# Reshaping an antibody against a NifU domain

The target, a NifU C-terminal domain protein from the Patescibacteria group: MIEQIEKILNEVRPGIQADGGDVRLKSVKDGVVTLKINGACAGCPMARLTLDDGVGKMIKDKIEEVYSVICE

The starting antibody Fv: VH: EVQLQQSGPELEKPGASVKISCMASGYTSPFSAVNWVKQSNGKSLEWIGNIFPYSEATRYNQKFKDKATLTVDKSSSTAYMQLKSLTSEDSAVYYCAREGPFSLFSHAFHYWGQGTSVTVSS VL: DIVMTQSPATLSVTPGDRVSLSCRASQSIGNSLHWYQQKSHESPRLLIKYSSPVGIPSRFSGSGSGSDFTLSINSVEPEDVGVYYCQNAYSPPLTFGSGTKLEIK

This is the structural model for those sequences.
């Protein structure tokens, strides 16, 4: 499970790093994946939208045990 | 280098529908959105909505949710916007726009299509 | 919706002038604001992403955070004629200001 999530994160990490940020897998617990995203807009509503509709959707689609992806 | 190529000008009657295409050449991230922007009379810009190519998830400005439908064709790297029930108020230039190749969260539009003029006759 | 208010609507200047274009958000948007230039018959062009220039002449700079933002041009050139837009990137819907038209006297 963690290896699958990291594989997906590696596809988006360059884009986040180019914006001066990063993304890390913080935890996987009880079907909830917690990510830590640093950067200029890490806490803004648009960042949540990008997470939900982009990489977060891919994680939930490819990993059946994951039902929620959140950002700290 | 990324280029966004839009379909050509449209002249339509009131009540008709039109479908505008936006084809990307060069690398674009499937996890960044394709955004659509309306510009009326060369003035204000209005965000219509966006679509994420991987998930096909869409977000609409509430003003446009009953006017526009956004879709993508992943195999051809082409996004589409359909405008329905056209009125003269829909006459505008419509742009597609995307973030740069290594930018996912800024929603700063580094790449713009050339624009598609839609004219709705009275 | 976050309303972006730009002023002035039109700015007539002489080449070499230093000018400032104002953009105000109806609520705090942190630093999630971008600037675009649109020349006649062209698509908008990204000038400043957040406070950082994007491959543009050094005479352009952005400043501000929260709700008040400024685009500065320290020495206007004739090629700078066009309309300048600010963009909220904090929350949906993404919104643009009404623009400031820069023209040469």
């Amino acid at each position: 499970m963690i290896e699958q999530i990291e594989k997906i994160l590696n596809e988006v990490r360059p884009g986040i790093q180019a914006d001066g940020g990063d993304v890390r897998l913080k935890s996987v617990k009880d079907g909830v994946v917690t990510l830590k995203i640093n950067g200029a807009c890490a806490g803004c509503p648009m960042a949540r939208l990008t997470l939900d509709d982009g990489v977060g959707k891919m994680i939930k689609d490819k990993i059946e045990e994951v039902y929620s992806v959140i950002c700290e | 280098e990324v280029q966004l190529q839009q379909s050509g000008p449209e002249l339509e009657k009131p009540g008709a529908s039109v479908k505008i295409s936006c084809m990307a050449s060069g690398y674009t991230s499937p996890f960044s959105a394709v955004n659509w922007v309306k510009q009326s009379n060369g003035k204000s810009l209005e965000w219509i909505g966006n679509i994420f190519p991987y998930s096909e998830a869409t977000r609409y400005n509430q003003k446009f949710k009953d006017k526009a439908t956004l879709t993508v064709d992943k195999s051809s790297s082409t996004a589409y916007m359909q405008l329905k029930s056209l009125t003269s108020e829909d006459s505008a230039v419509y742009y597609c726009a995307r973030e740069g190749p290594f930018s996912l969260f800024s929603h700063a539009f580094h790449y713009w299509g050339q624009g598609t003029s839609v004219t709705v006759s009275s | 919706d976050i309303v972006m208010t730009q002023s002035p609507a039109t700015l007539s200047v002489t080449p070499g002038d230093r000018v400032s274009l104002s953009c105000r958000a109806s609520q705090s948007i942190g630093n999630s604001l971008h600037w675009y230039q649109q020349k006649s018959h062209e698509s908008p062009r990204l000038l400043i992403k957040y406070s950082s220039p994007v491959g543009i002449p050094s005479r352009f700079s952005g400043s501000g955070s929260g709700s008040d933002f400024t685009l500065s041009i320290n020495s206007v050139e004739p090629e700078d004629v066009g309309v300048y837009y600010c963009q909220n990137a904090y929350s949906p819907p993404l919104t643009f200001g009404s623009g400031t038209k820069l023209e040469i006297k």

The site combined helical surfaces, around target Val12, Asp19, Met46 and Met58, with nearby strand and loop residues. Numbering runs sequentially along each chain. Every structure and binding effect here was computed, and none is an experimental finding.

## Heavy-chain Arg59 to Ile, light-chain Ser91 to Leu

Arg59 touched target Leu49 and formed a salt bridge with Asp53; Ser91 met target Pro45. In simulations, this design was predicted to bind about as favorably as the start, which stayed. Both new residues kept the nonpolar contacts, suggesting the bridge was replaceable.

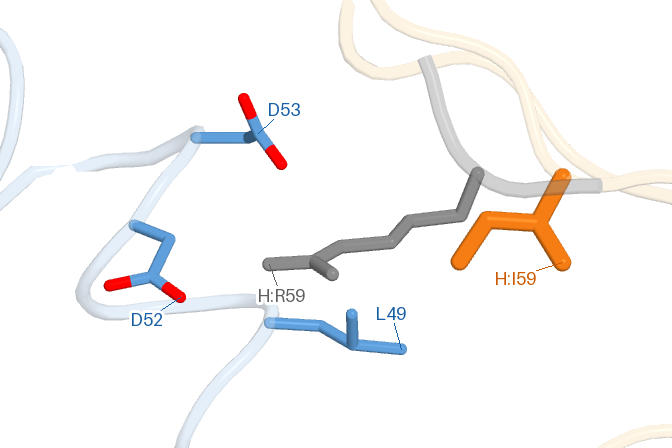
Heavy-chain Arg59 to Ile beside target Leu49 and Asp53, with the old side chain gray, the new orange and the target blue. Dashes in these pictures mark polar contacts in a single prediction; the text goes by what most predictions agree on, which may be fewer bonds.

## Heavy-chain Ser55 to Arg and Leu104 to His, light-chain Lys49 to Arg

Ser55 hydrogen-bonded to target Asp53's backbone and touched Lys57, Leu104 met target Val12, and Lys49 paired with target Asp19. Judged against the start, these swaps diminished predicted binding. No reliable arrangement emerged to explain why.

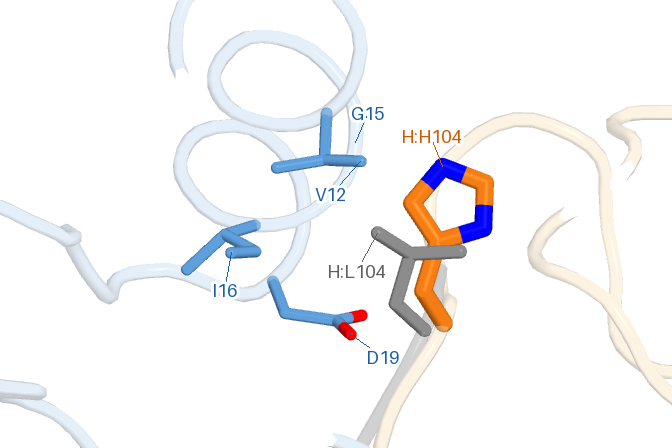
Heavy-chain Leu104 to His near target Val12 and Asp19.

## Heavy-chain Phe102 to Gly, light-chain Tyr90 to Phe

Phe102 rested against target Pro14 and Ala18; Tyr90 touched target Cys44 and Pro45 and bonded backbone-to-backbone with Met46. The predicted outcome was no real change, so the start remained. Phe90 kept those contacts while Gly102 only grazed the target, so the hydroxyl and the ring at 102 both seemed dispensable.

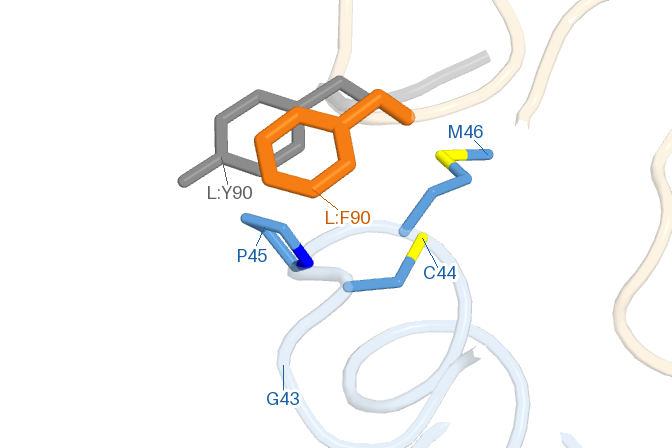
Light-chain Tyr90 to Phe beside target Cys44, Pro45 and Met46.

## Heavy-chain Phe31 to Tyr and Phe102 to Ser

Phe31 lay against target Glu11, Val12, Val55 and Met58, and Phe102 against Pro14 and Ala18. In simulations, this design was predicted to bind more favorably and became the best design so far. Tyr31 reached target Ile8 and hydrogen-bonded to Glu11. Ser102 made little contact, but the backbone of its loop, CDR-H3, gained bonds to target Asp19. Either swap could have helped.

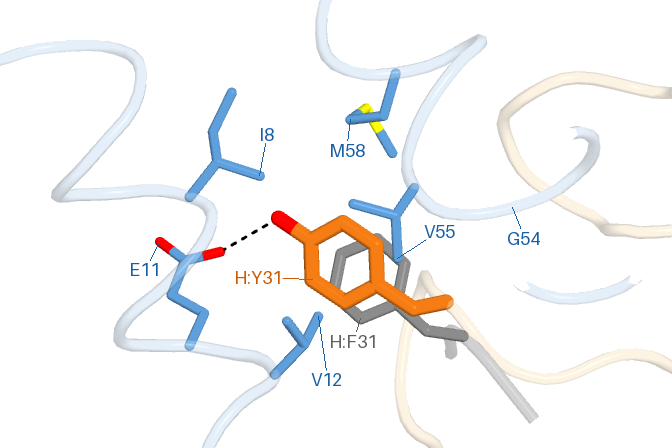
Heavy-chain Phe31 to Tyr among target Ile8, Glu11, Val12 and Met58.

## Heavy-chain Tyr31 to Ala and His107 to Ile

Tyr31 covered the target's Val12 patch; His107 touched target Met46 and hydrogen-bonded to Thr50. Against the best design so far, these swaps left predicted binding about level and were not kept. Ala31 retained only Val12, and Ile107 lost the bond. New contacts, including heavy-chain Pro30 with target Met58, perhaps compensated.

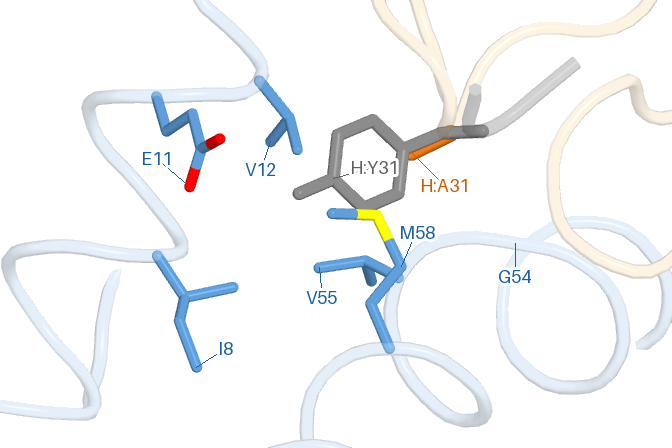
Heavy-chain Tyr31 to Ala near target Val12 and Met58.

## Heavy-chain Gly100 to Ser and Phe105 to Tyr

Gly100 had no steady contact, while Phe105 nestled among target Ile16, Ile37, Ala47, Thr50 and Leu51. The outcome was a predicted gain, and both swaps were kept. Tyr105 traded Ile37 for packing against Asp19. Ser100 stayed off the target, though it may have stiffened the loop.

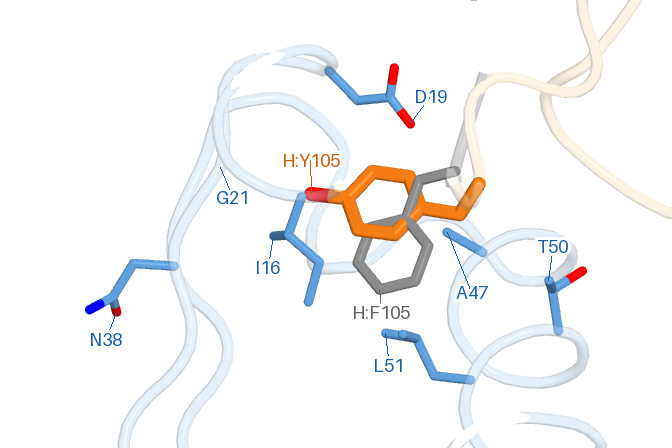
Heavy-chain Phe105 to Tyr among target Ile16, Asp19 and Leu51.

## Heavy-chain Phe52 to Tyr and Leu104 to Ile, light-chain Tyr90 to Val

Phe52 touched target Thr50, Asp53 and Gly54; Leu104 met target Gly15 and Ile16; Tyr90 covered target Cys44 and Pro45. In simulations, this design was predicted to bind far less favorably than the best design so far. Ile104 added contacts, but Tyr52 lost Thr50 and Val90 lost Pro45, possibly the costlier changes.

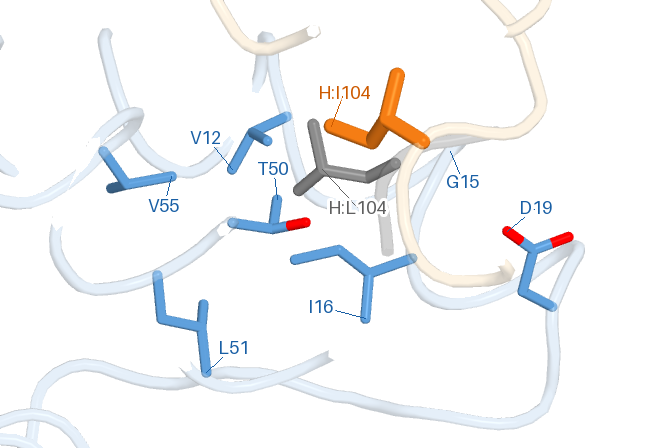
Heavy-chain Leu104 to Ile near target Val12, Ile16 and Thr50.

## Heavy-chain Ser102 to Tyr and Tyr105 to Ser

Ser102 skimmed the target, while Tyr105 filled its Ile16–Leu51 pocket. Judged against the best design so far, these swaps diminished predicted binding. Ser105 hydrogen-bonded to target Asp19 but vacated the pocket, and Tyr102 found little to hold. Lost nonpolar burial was the likely cost.

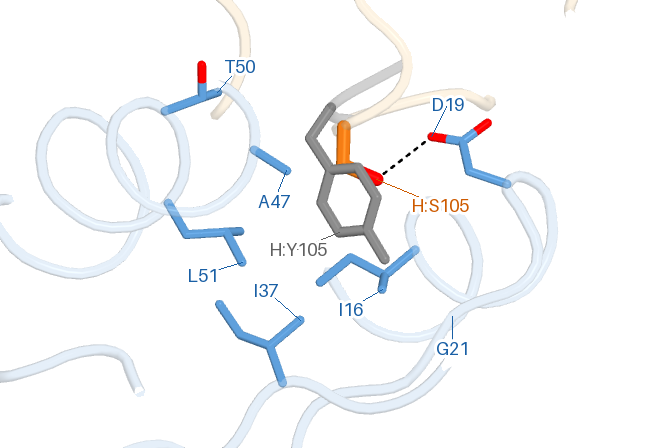
Heavy-chain Tyr105 to Ser near target Ile16, Asp19 and Leu51.

## Heavy-chain Tyr31 to Phe and Tyr105 to Phe

Tyr31 hydrogen-bonded to target Glu11, and Tyr105 occupied the pocket. The outcome was a predicted gain, giving a new best design so far. Phe31 lost that bond but added target Gly54; Phe105 reached target Gly21 and Ile37. Plain rings probably suited these greasy surfaces. Only heavy-chain Ser100 and Ser102 now differed from the start, so together they accounted for the progress.

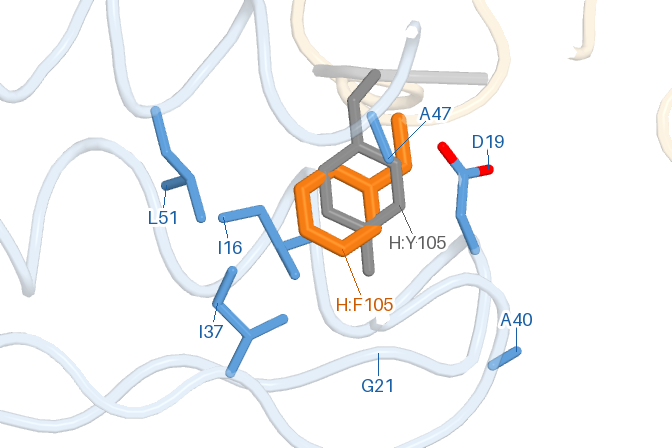
Heavy-chain Tyr105 to Phe among target Ile16, Gly21 and Ile37.

## Heavy-chain Phe52 to Thr and Phe105 to Asp, light-chain Ser91 to Thr

Phe52 spanned target Leu49 to Gly54, Phe105 filled the pocket, and Ser91 touched target Pro45. In simulations, this design was predicted to bind far less favorably. Its placement was uncertain, but removing two rings and bringing a negative charge toward target Asp19 could plausibly have hurt.

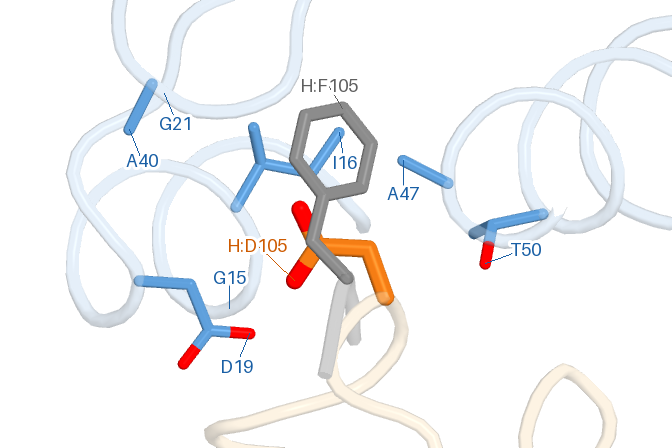
Heavy-chain Phe105 to Asp, laid onto the earlier design's pose, near target Ile16 and Asp19.

## Heavy-chain Phe31 to Gly and Tyr54 to Glu

Phe31 covered the target's Val12 patch; Tyr54 leaned on target Met58 and Lys62. Against the best design so far, these swaps sharply diminished predicted binding. Gly31 merely brushed Val12, and Glu54 lost Lys62. Since Ala31 had been tolerated, the cause may have been Glu54, glycine's flexibility, or losing both rings together.

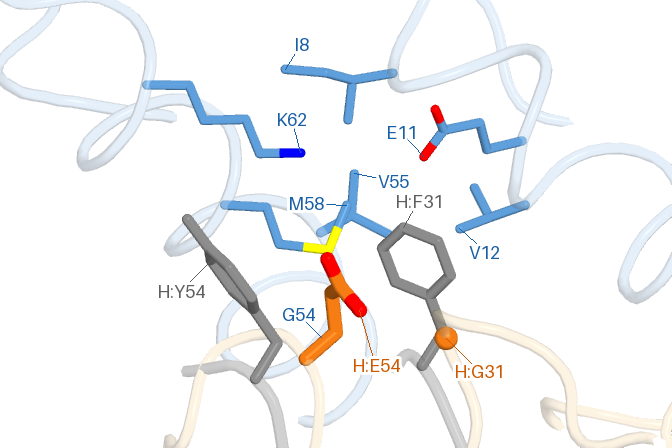
Heavy-chain Phe31 to Gly and Tyr54 to Glu near target Val12, Met58 and Lys62.

## Heavy-chain Pro30 to Tyr, Phe52 to Ser and Ser103 to Tyr

Pro30 touched target Met58, Phe52 lay along the same helix, and Ser103 hydrogen-bonded to target Asp19. The outcome was a large predicted loss. Neither tyrosine found a steady partner, and Ser52 offered just a bond to target Asp53's backbone, probably a poor substitute for broad packing.

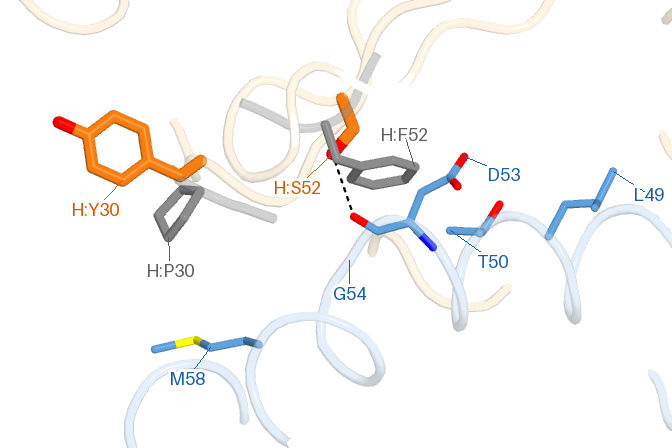
Heavy-chain Phe52 to Ser and Pro30 to Tyr near target Asp53 and Met58.

## Heavy-chain Tyr54 to His and Ser103 to Thr

Tyr54 touched target Met58 and Lys62; Ser103 bonded to target Asp19. In simulations, this design was predicted to bind far less favorably. His54 lost Lys62, Thr103 lost its bond, and heavy-chain Ser106's backbone released Asp19. Even modest swaps apparently loosened both areas.

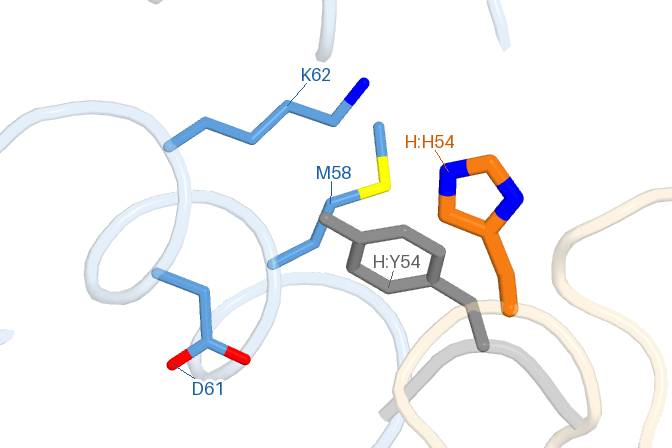
Heavy-chain Tyr54 to His beside target Met58 and Lys62.

## Heavy-chain Asn50 to Leu, light-chain Ser91 to Gln and Pro92 to Tyr

Asn50 grazed target Met46, Ser91 met target Pro45, and Pro92 touched both. Judged against the best design so far, these swaps greatly diminished predicted binding. Leu50 made no steady contact, and both light-chain positions lost Pro45, although Tyr92 reached target Leu49. Removing proline may have reshaped the loop.

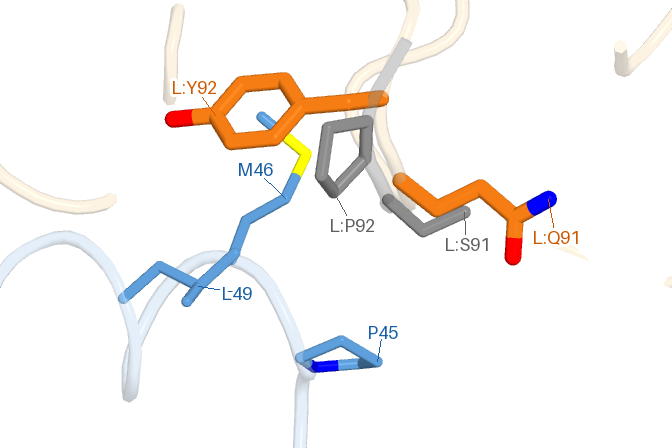
Light-chain Pro92 to Tyr and Ser91 to Gln near target Pro45, Met46 and Leu49.

## Heavy-chain Phe31 to Trp and His107 to Met

Phe31 covered the target's Val12 patch; His107 hydrogen-bonded to target Met46's backbone and Thr50. The outcome was a predicted loss. Trp31 lost target Ile8, Gly54 and Val55, perhaps too bulky to settle, while Met107 kept contact without either bond.

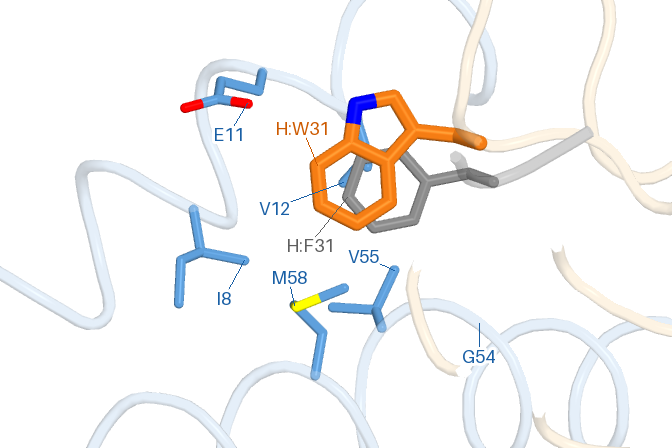
Heavy-chain Phe31 to Trp near target Ile8, Val12 and Val55.

## Heavy-chain Ser55 to Thr, Ala57 to Val and Glu99 to Asn

Ser55 contacted target Asp53 and Lys57, Ala57 touched target Asp53, and Glu99 had no steady partner. In simulations, this design was predicted to bind more favorably and became the best design so far. Thr55 kept the Asp53 backbone bond and added target Gly54 and Met58; Val57 reached target Lys57. The added carbons probably filled gaps, while Asn99, still without contacts, may have eased repulsion from target Asp19.

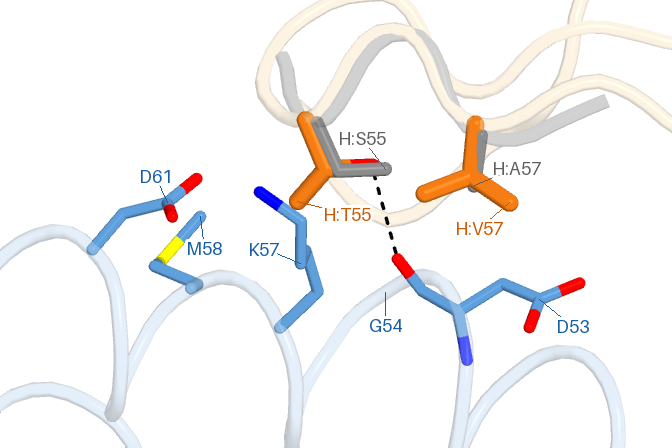
Heavy-chain Ser55 to Thr and Ala57 to Val along target Asp53, Lys57 and Met58.

## Heavy-chain Asn50 to His and Ser106 to Thr

Asn50 brushed target Leu49; Ser106 hydrogen-bonded to target Asp19 through backbone and side chain. Against the best design so far, these swaps left predicted binding about unchanged and were not kept. Thr106 preserved both bonds and His50 stayed peripheral, which likely explained the tolerance.

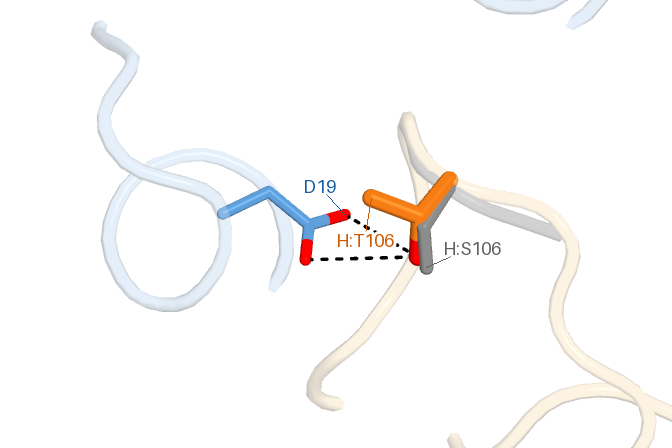
Heavy-chain Ser106 to Thr beside target Asp19.

## Heavy-chain Val57 to Ala and Ser102 to Gly

Val57 touched target Asp53 and Lys57; Ser102 skimmed target Gly15, Ala18 and Asp19. The outcome was a large predicted loss. Ala57 lost Lys57, and Gly102 may have loosened the loop. Both residues had been tolerated earlier, so these contacts hardly explained the drop's size.

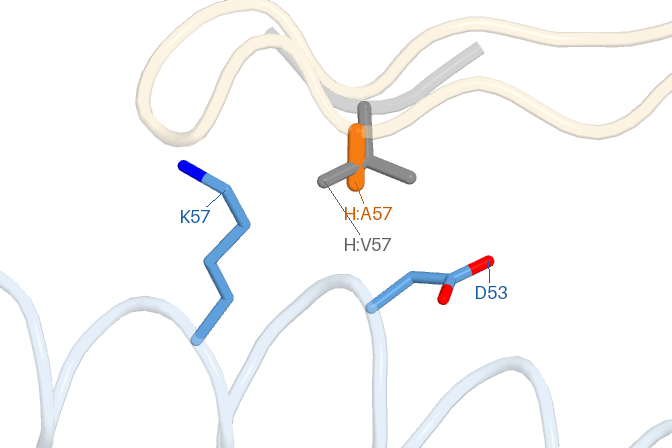
Heavy-chain Val57 to Ala beside target Asp53 and Lys57.

## What this target wants

The best design overall: VH: EVQLQQSGPELEKPGASVKISCMASGYTSPFSAVNWVKQSNGKSLEWIGNIFPYTEVTRYNQKFKDKATLTVDKSSSTAYMQLKSLTSEDSAVYYCARNSPSSLFSHAFHYWGQGTSVTVSS VL: DIVMTQSPATLSVTPGDRVSLSCRASQSIGNSLHWYQQKSHESPRLLIKYSSPVGIPSRFSGSGSGSDFTLSINSVEPEDVGVYYCQNAYSPPLTFGSGTKLEIK

It carried heavy-chain Thr55, Val57, Asn99, Ser100 and Ser102, and was predicted to bind far better than the start.

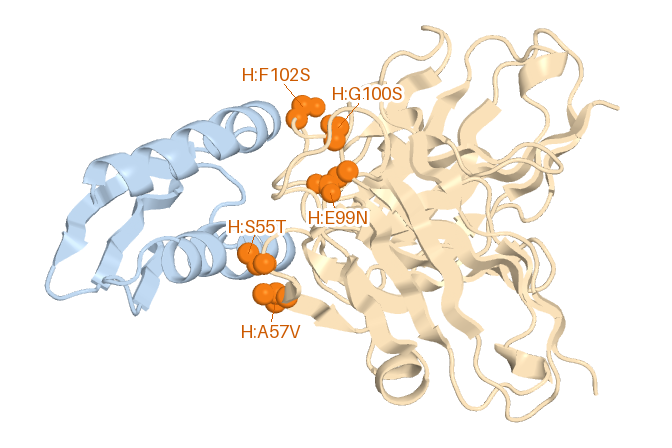
The final complex, target pale blue and antibody pale orange, with changed side chains as orange spheres.

The predictions favored phenylalanine at heavy-chain 105 for the target's Ile16–Leu51 pocket and at 31 for its Val12 patch. Along the target's Leu49–Lys62 stretch, they favored heavy-chain Phe52 and Tyr54 with compact, branched Thr55 and Val57. Target Asp19 took hydrogen bonds from CDR-H3, including a hydroxyl at heavy-chain 106, and a salt bridge from light-chain Lys49. Heavy-chain 100 and 102 suited serine despite little direct contact. Around target Pro45 and Met46, the predictions favored a ring at light-chain 90 and proline at 92.

They disfavored designs with small polar residues at heavy-chain 52 or 105, glycine or tryptophan at 31, or replacements at 54 and 103. Because swaps always came in groups, each single-position preference remains an inference.